User: My target is actin-related protein 2/3 complex subunit 5 from Amniota, part of the complex that branches actin filaments.

Target sequence: MGLQGLSQPKPLYGSTHGRNMMAALQAALKNPPINTKNQAVKDRAESIVLKVLISFKANDIEKAVQSLDKNGVDLLMKYIYKGFESPSDNSSAVLLQWHEKALAAGGVGSIVRVLTARKTV

Starting minibinder, 68 residues: SRLMRDIRLMLLLEEALAKIMRSGGSREEARRILREYSDVLSEASRSENGIVRGFGREIVEMLRRIIN

A model of the two together, with the target as the first chain:
């Protein structure tokens, strides 16, 4: 009898926290305010996304990025660059880590797509 | 054109960031990177595109924190 495929062992305590943070990221990236001119709505969406990004442990960032589809990676890049435009809090180091992983996933073409996008966050 | 210049600046800034991340926080490497990319960083600071200005500023600040 061969060893059947291993199911994931019961997640460690930190894995439950990581699943909650990934769900928060997916929720924060859902329905981006790209079709509104209301700056307050855009600022609130950005604030929510940035709070979620800052809350990730560094070791979890690559896995989180790899779980996003291509549109999600592009949206993440838009928020990362927007965060660089208005650096506040102690967010710069975390955003740079997210940027590295997001660029690896989206490629240099993601930079071009952000710079040429007509709809902004 | 302005767009082509901004694209080139962003690609060079990405190259600088990759070198910074590989440096492991080395002060000597950070000084070398700051010198190597000084013209790029200066040009990025004058871009009409806030993304280019913002990213360039973050790279300068990261390098300065490592050096000092």
């Amino acid at each position: 009898m061969g060893l059947q495929g291993l199911s994931q062992p019961k997640p460690l305590y930190g894995s439950t926290h990581g699943r909650n943070m990934m769900a928060a990221l997916q929720a924060a990236l859902k329905n981006p305010p790209i079709n509104t001119k209301n700056q307050a709505v855009k600022d609130r969406a950005e604030s929510i996304v940035l709070k979620v990004l800052i809350s990730f442990k560094a070791n979890d960032i690559e896995k989180a990025v790899q779980s996003l589809d291509k549109n999600g990676v592009d949206l993440l890049m838009k928020y990362i660059y927007k965060g660089f435009e208005s650096p506040s809090d102690n967010s710069s180091a975390v955003l740079l880590q997210w940027h590295e992983k997001a660029l690896a996933a989206g490629g240099v073409g993601s930079i071009v797509r952000v710079l040429t996008a007509r709809k902004t966050v | 054109s302005r767009l082509m210049r901004d694209i080139r600046l962003m690609l060079l800034l990405e190259e600088a960031l990759a070198k910074i991340m590989r440096s492991g926080g080395s002060r000597e490497e950070a000084r070398r990177i700051l010198r190597e990319y000084s013209d790029v960083l200066s040009e990025a600071s004058r871009s009409e595109n806030g993304i280019v200005r913002g990213f360039g500023r973050e790279i300068v600040e990261m390098l300065r924190r490592i050096i000092n």

What is the site like?

Model: It is mostly helical and hydrophobic. Binder helix 1 lies along target Leu96, His99, Val108, Ile111 and Val112, while helix 3 meets target Tyr81, Phe84, Glu85 and Ser92. All structures and outcomes here are computed predictions, not assay results.

User: Is Leu3His with Leu17Ile and Phe55Ile in the binder likely to strengthen binding?

Model: No, it is predicted to weaken it. Originally, Leu3 meets target Thr116, Leu17 meets Leu96 and His99, and Phe55 meets Tyr81, Phe84 and His99. The mutant has no reliable placement, and no single change can be blamed.

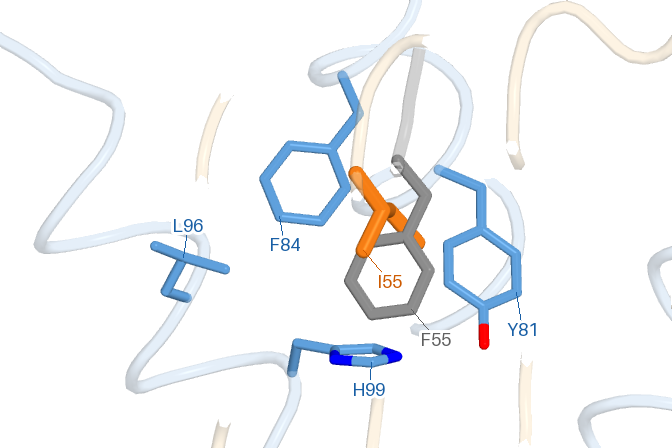
Phe55Ile, with the old side chain gray, the new one orange, and target Tyr81, Phe84 and His99 blue. Dashes in these pictures mark polar contacts in a single prediction; the discussion ignores those that don't recur across predictions.

User: Is Ile51Thr likely to gain or lose affinity?

Model: It is predicted to lose affinity. Ile51, in helix 3, rests against target Tyr81 and Leu115. Smaller, polar threonine probably suits that greasy patch less well.

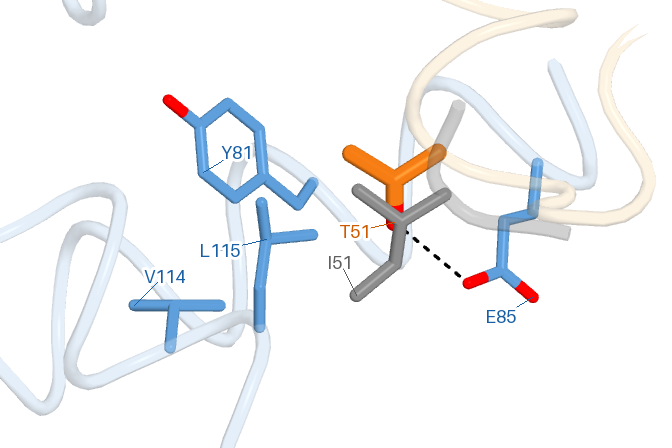
Ile51Thr beside target Tyr81 and Leu115.

User: Is Met10Tyr an improvement or a regression?

Model: A predicted regression. Met10, in helix 1, fits among target Tyr81, Ile111 and Leu115, where a rigid ring may not settle as flexible methionine does.

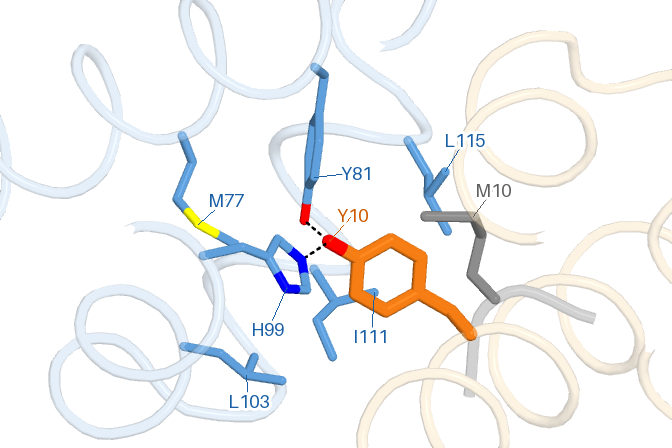
Met10Tyr among target Tyr81, Ile111 and Leu115.

User: With Glu58Asp, is binding tightened or loosened?

Model: Loosened, the prediction suggests. Glu58, in helix 3, touches target Phe84 and hydrogen-bonds to Ser92. Aspartate keeps the charge but is one carbon shorter, so it may not reach.

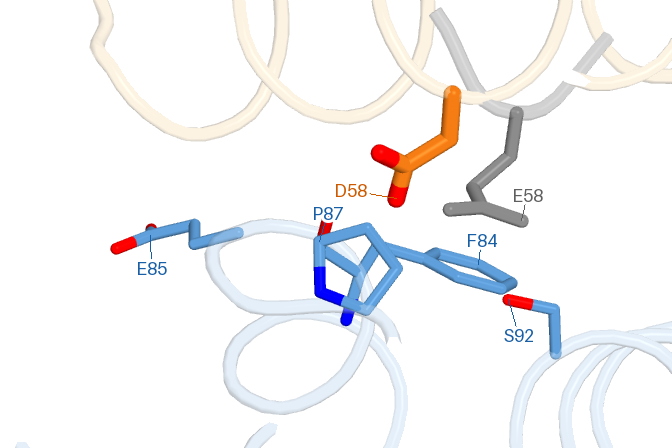
Glu58Asp near target Phe84 and Ser92.

User: Tell me plainly whether Leu11Asp with Gly50Asp helps or harms.

Model: It greatly harms predicted binding. Leu11 covers target Val108, and Gly50 grazes Glu85. No dependable pose emerges, but carboxylates could be costly beside both a hydrophobe and another acid.

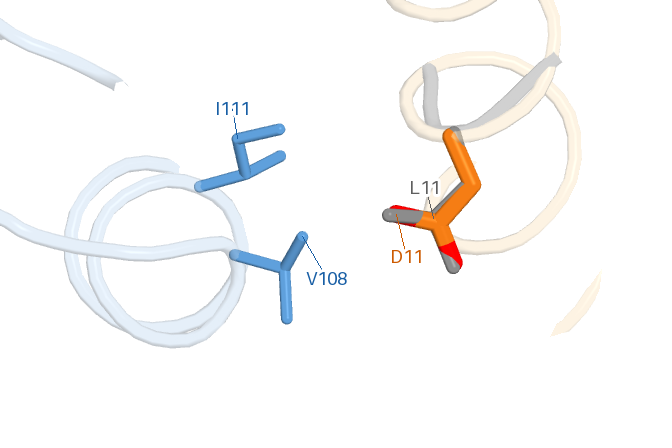
Leu11Asp, overlaid on the earlier pose, near target Val108 and Ile111.

User: Are Ile7Trp, Gly54Met and Arg57Asn together likely to strengthen binding?

Model: No, expect much weaker binding. Ile7 contacts target Val112, Gly54 skims Phe84 and Glu85, and Arg57 hydrogen-bonds to their backbone. Added bulk may crowd the interface, while asparagine may fall short of those bonds.

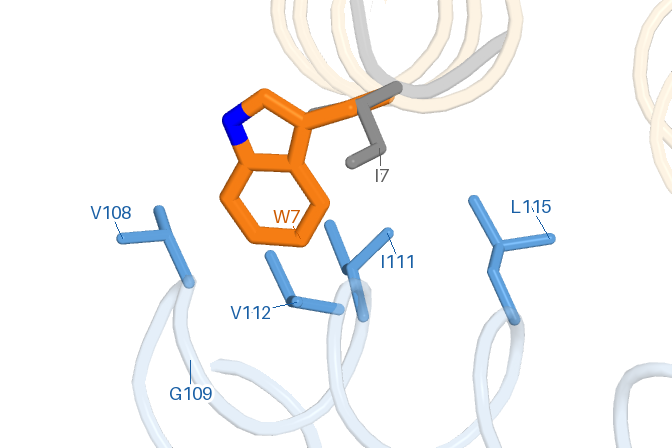
Ile7Trp, overlaid on the earlier pose, near target Val112 and Leu115.

User: Does Leu17Val with Ile51Lys and Glu58Ile gain or lose affinity?

Model: It gains predicted affinity and replaces the start as the best design so far, on which changes now build. Ile58 trades the hydrogen bond for packing against target Phe84, Pro87, Ser92 and Leu96. Val17 keeps target Leu96 but loses His99, and Lys51 keeps Tyr81 while exchanging Leu115 for Val114. The broader nonpolar contact at 58 plausibly outweighs the losses, though it is not isolated.

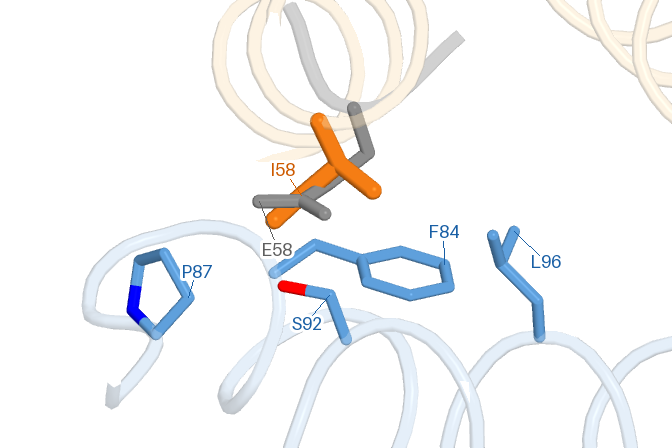
Glu58Ile among target Phe84, Pro87, Ser92 and Leu96.

User: Is Glu14Trp with Lys51Asp and Arg57Lys an improvement or a regression from there?

Model: A large predicted regression, with no trustworthy pose. Glu14's hydrogen bond to target His99, Lys51's contact with Tyr81 and Val114, and Arg57's backbone bonds are all at risk. Asp51 might also repel target Glu85.

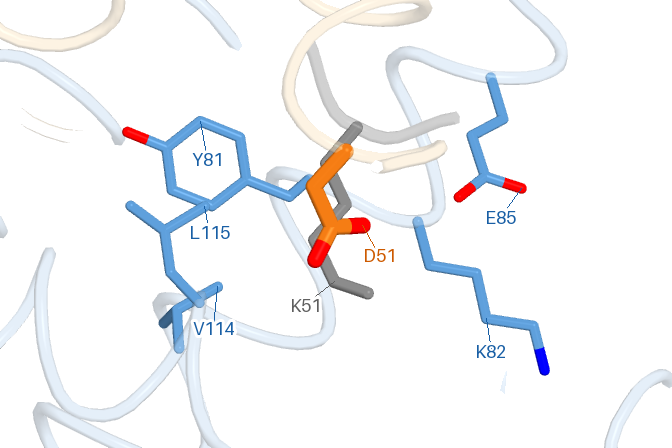
Lys51Asp near target Tyr81, Glu85 and Val114.

User: Do Lys51Arg and Phe55Trp tighten or loosen binding?

Model: They loosen it sharply, by prediction. Arg51 gains a salt bridge to target Glu85 and a hydrogen bond to Thr120 while leaving Val114. Trp55 keeps phenylalanine's partners. These contacts don't explain the drop.

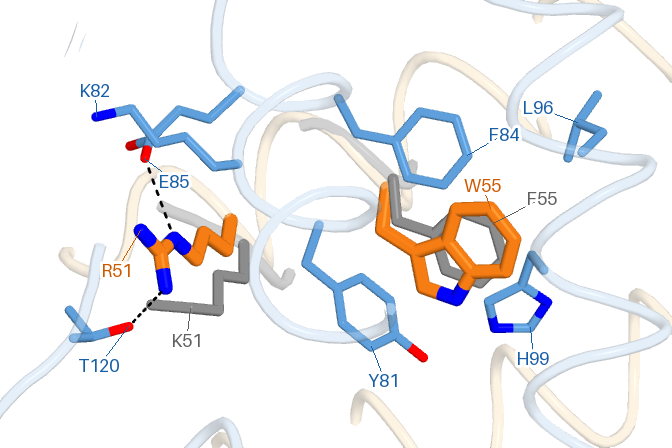
Lys51Arg and Phe55Trp with target Tyr81, Phe84, Glu85 and Thr120.

User: Does Phe55Ile alone help or harm?

Model: It severely harms modelled binding. Phe55 spans target Tyr81, Phe84, Leu96 and His99, whereas isoleucine reaches only Phe84, and binder Arg57 loses its backbone bonds. A flat phenyl ring seems to fill this aromatic pocket better than a branched chain.

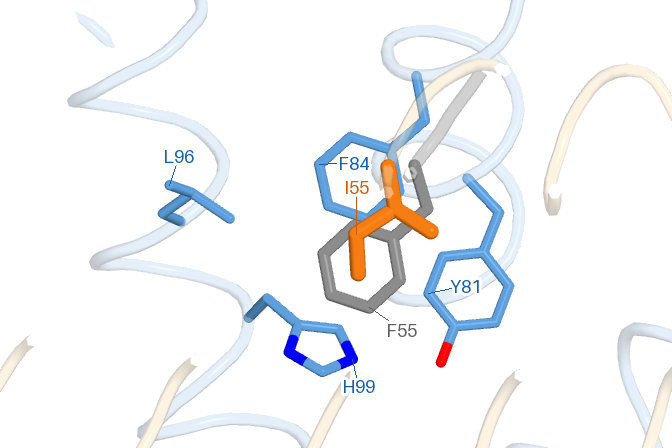
Phe55Ile among target Tyr81, Phe84, Leu96 and His99.

User: Is Met10Arg with Glu14Phe likely to strengthen binding?

Model: No, predicted binding is far weaker. The pose is uncertain, but arginine would put charge where Met10 meets target Tyr81 and Ile111, and phenylalanine cannot reproduce Glu14's hydrogen bond to target His99.

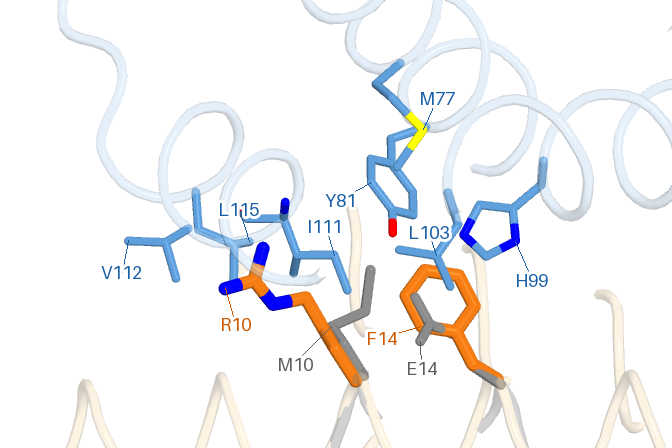
Glu14Phe and Met10Arg, overlaid on the earlier pose, near target Tyr81, His99 and Ile111.

User: Would Ile7Val, Leu11Met and Met21Thr together gain or lose affinity?

Model: They are expected to lose affinity. Val7 and Met11 retain target Val112 and Val108, position 21 stays peripheral, and Lys51 gains a salt bridge to target Glu85. The contacts leave the loss unexplained.

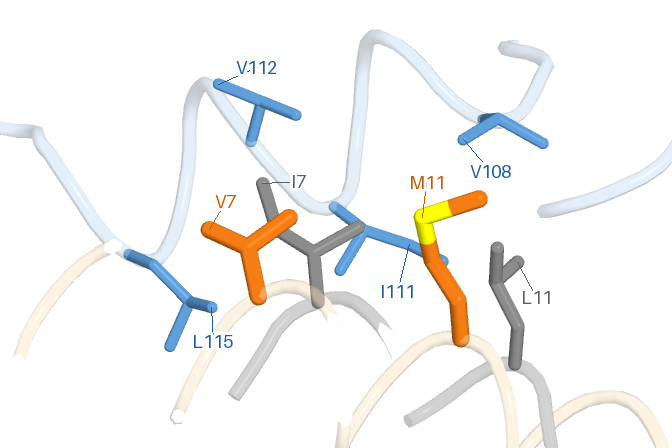
Ile7Val and Leu11Met beside target Val108 and Val112.

User: Is Ile7Gly with Gly54Met and Arg65Asn an improvement or a regression?

Model: A steep computed regression. Glycine removes the side chain touching target Val112 and may destabilize helix 1, while Met54 could crowd target Phe84 and Glu85. Arg65 only brushes target Asp89 beforehand. The mutant cannot be placed reliably.

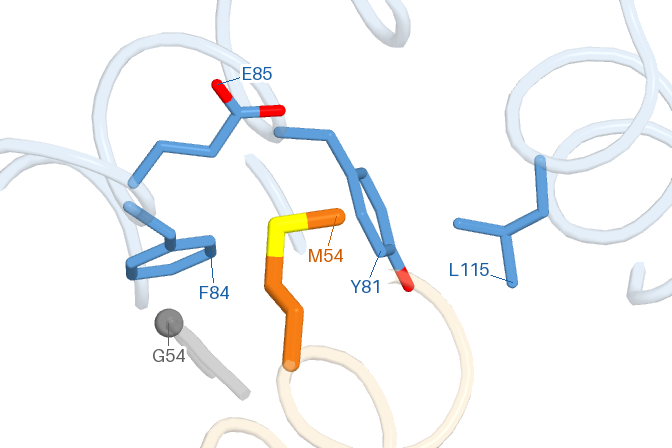
Gly54Met beside target Phe84 and Glu85.

User: With Lys51Ile, is binding tightened or loosened?

Model: Greatly tightened in the prediction, making this the best design so far, with Val17 and Ile58 retained. The restored isoleucine sits against target Tyr81 and Leu115, and binder Leu3, Ile7 and Met10 also gain Leu115, although Glu14 loses its bond to target His99. This patch apparently prefers a hydrophobe to a charge, so the earlier triple mutant probably advances despite its lysine.

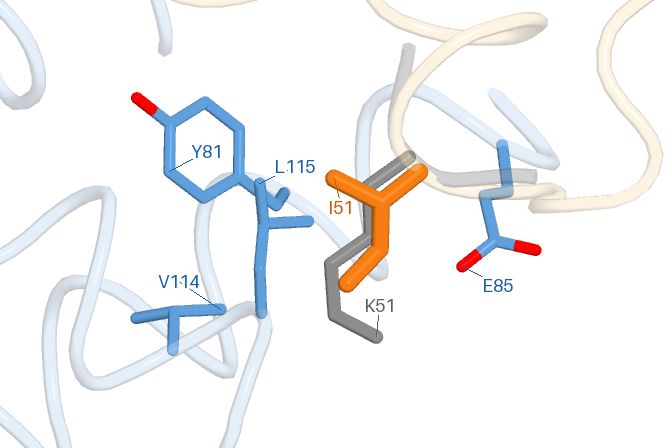
Lys51Ile beside target Tyr81, Val114 and Leu115.

User: Do Leu11Phe, Met21Phe and Asn49His help or harm?

Model: Neither, really: predicted binding holds, and they are not kept. Phe11 adds target Ile111 to Val108, Phe21 spreads over Leu96, Gln97 and Glu100, and His49, in a binder loop, settles against Leu115. More contact need not mean a better design.

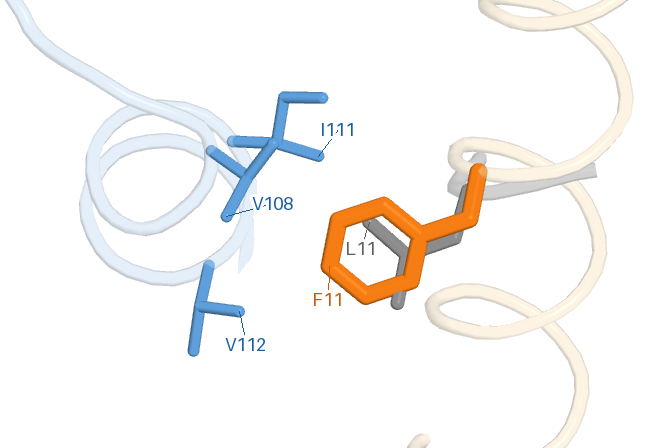
Leu11Phe near target Val108 and Ile111.

User: Is Leu3Val with Gly54Val likely to strengthen binding?

Model: No, it is predicted to weaken it greatly. Valine may not span Leu3's target partners, Leu115 and Thr116. At 54 it adds bulk close to target Phe84 and Glu85, where space may be scarce.

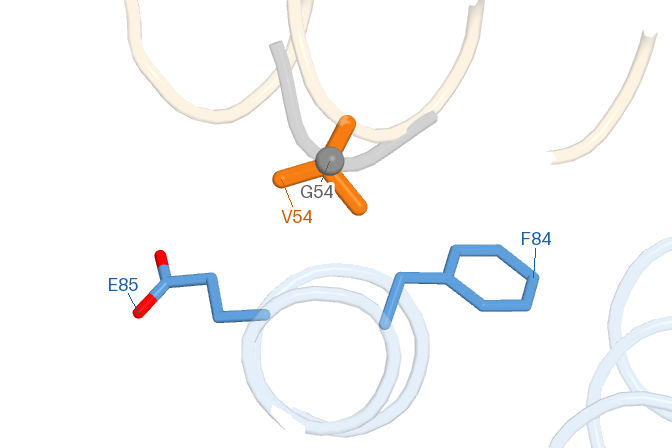
Gly54Val beside target Phe84 and Glu85.

User: Does Glu14Asp with Phe55Leu and Arg57Leu gain or lose affinity?

Model: It loses a great deal of predicted affinity. Asp14 still touches target Leu103 and adds His99, but Leu55 keeps only Phe84, and Leu57 cannot make arginine's backbone bonds. The shrunken contact at 55 echoes Phe55Ile, suggesting the missing ring contributes.

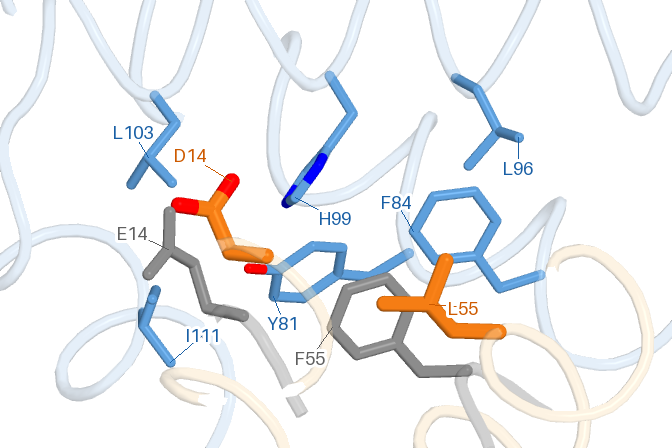
Phe55Leu and Glu14Asp with target Phe84, His99 and Leu103.

User: Is Leu3Arg with Met10Phe and Ile51Val an improvement or a regression?

Model: A major predicted regression, without a credible pose. All three original side chains touch target Leu115, so a new charge, a stiff ring and a shorter chain may together disrupt that hydrophobic cluster.

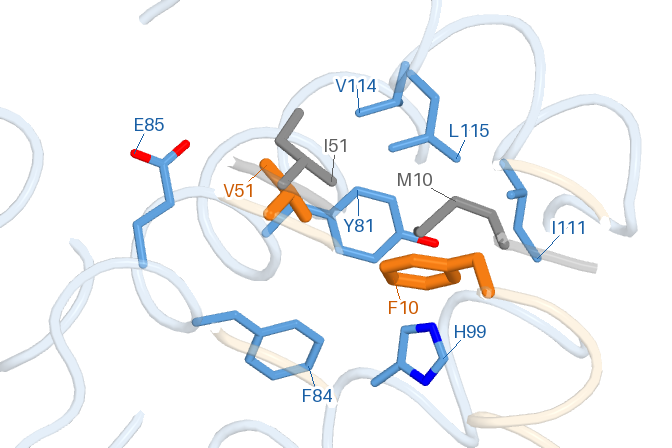
Met10Phe and Ile51Val near target Tyr81, Ile111 and Leu115.

User: With Gly50His and Ile58Phe, is binding tightened or loosened?

Model: Tightened, as modelled, and both are kept. His50 leans on and hydrogen-bonds to target Glu85, which glycine hardly reaches. Phe58 retains target Phe84, Pro87 and Leu96 and adds Ser92, while binder Glu14 regains hydrogen bonds to target Tyr81 and His99. The polar contact, the larger ring or both could be responsible.

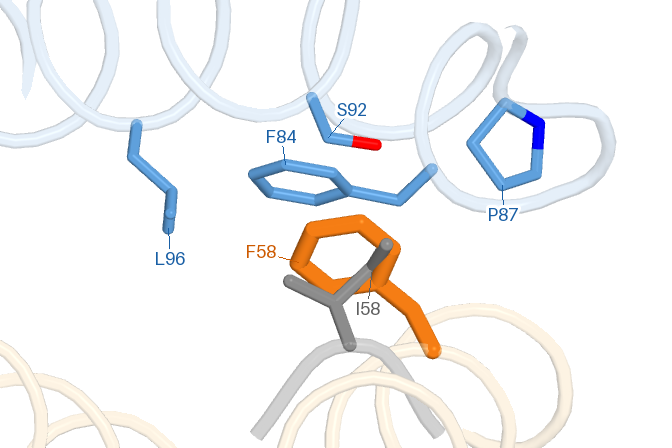
Ile58Phe among target Phe84, Pro87, Ser92 and Leu96.

User: Which design is best overall?

Model: That one, carrying Leu17Val, Gly50His and Glu58Phe relative to the start. It is predicted to bind far better, with a confidently modelled interface.

Its sequence: SRLMRDIRLMLLLEEAVAKIMRSGGSREEARRILREYSDVLSEASRSENHIVRGFGRFIVEMLRRIIN

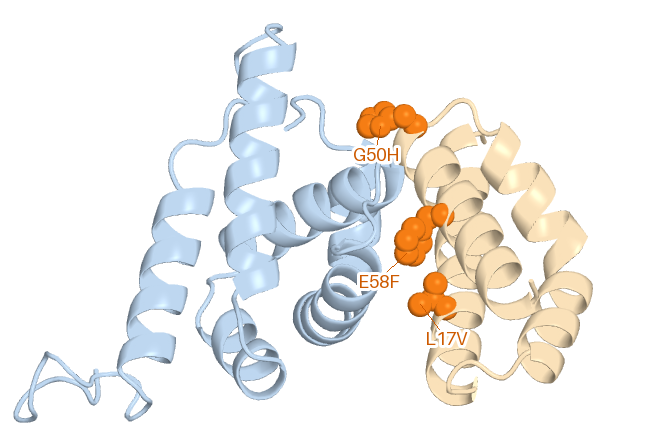
The final complex, with the target pale blue, the binder pale orange and side chains differing from the start as orange spheres.

User: What does this target want from a binder?

Model: The predictions favor a closely fitted hydrophobic core. Single changes support binder Ile51 against target Tyr81 and Leu115, Phe55 against Tyr81 and Phe84, and flexible Met10 among Tyr81, Ile111 and Leu115.

Combined changes suggest, less firmly, a large hydrophobe at binder position 58 and nonpolar side chains at 3, 7 and 11, facing target Thr116, Val112 and Val108. They also favor hydrogen bonds from binder Glu14 to target Tyr81 and His99, and from His50 to target Glu85.

In the binder, avoid polar or charged residues at 51, replacing the phenyl ring at 55, rings at 10, aspartate at 58 and probably added bulk at 54. Extra salt bridges or contacts alone do not ensure better predicted binding.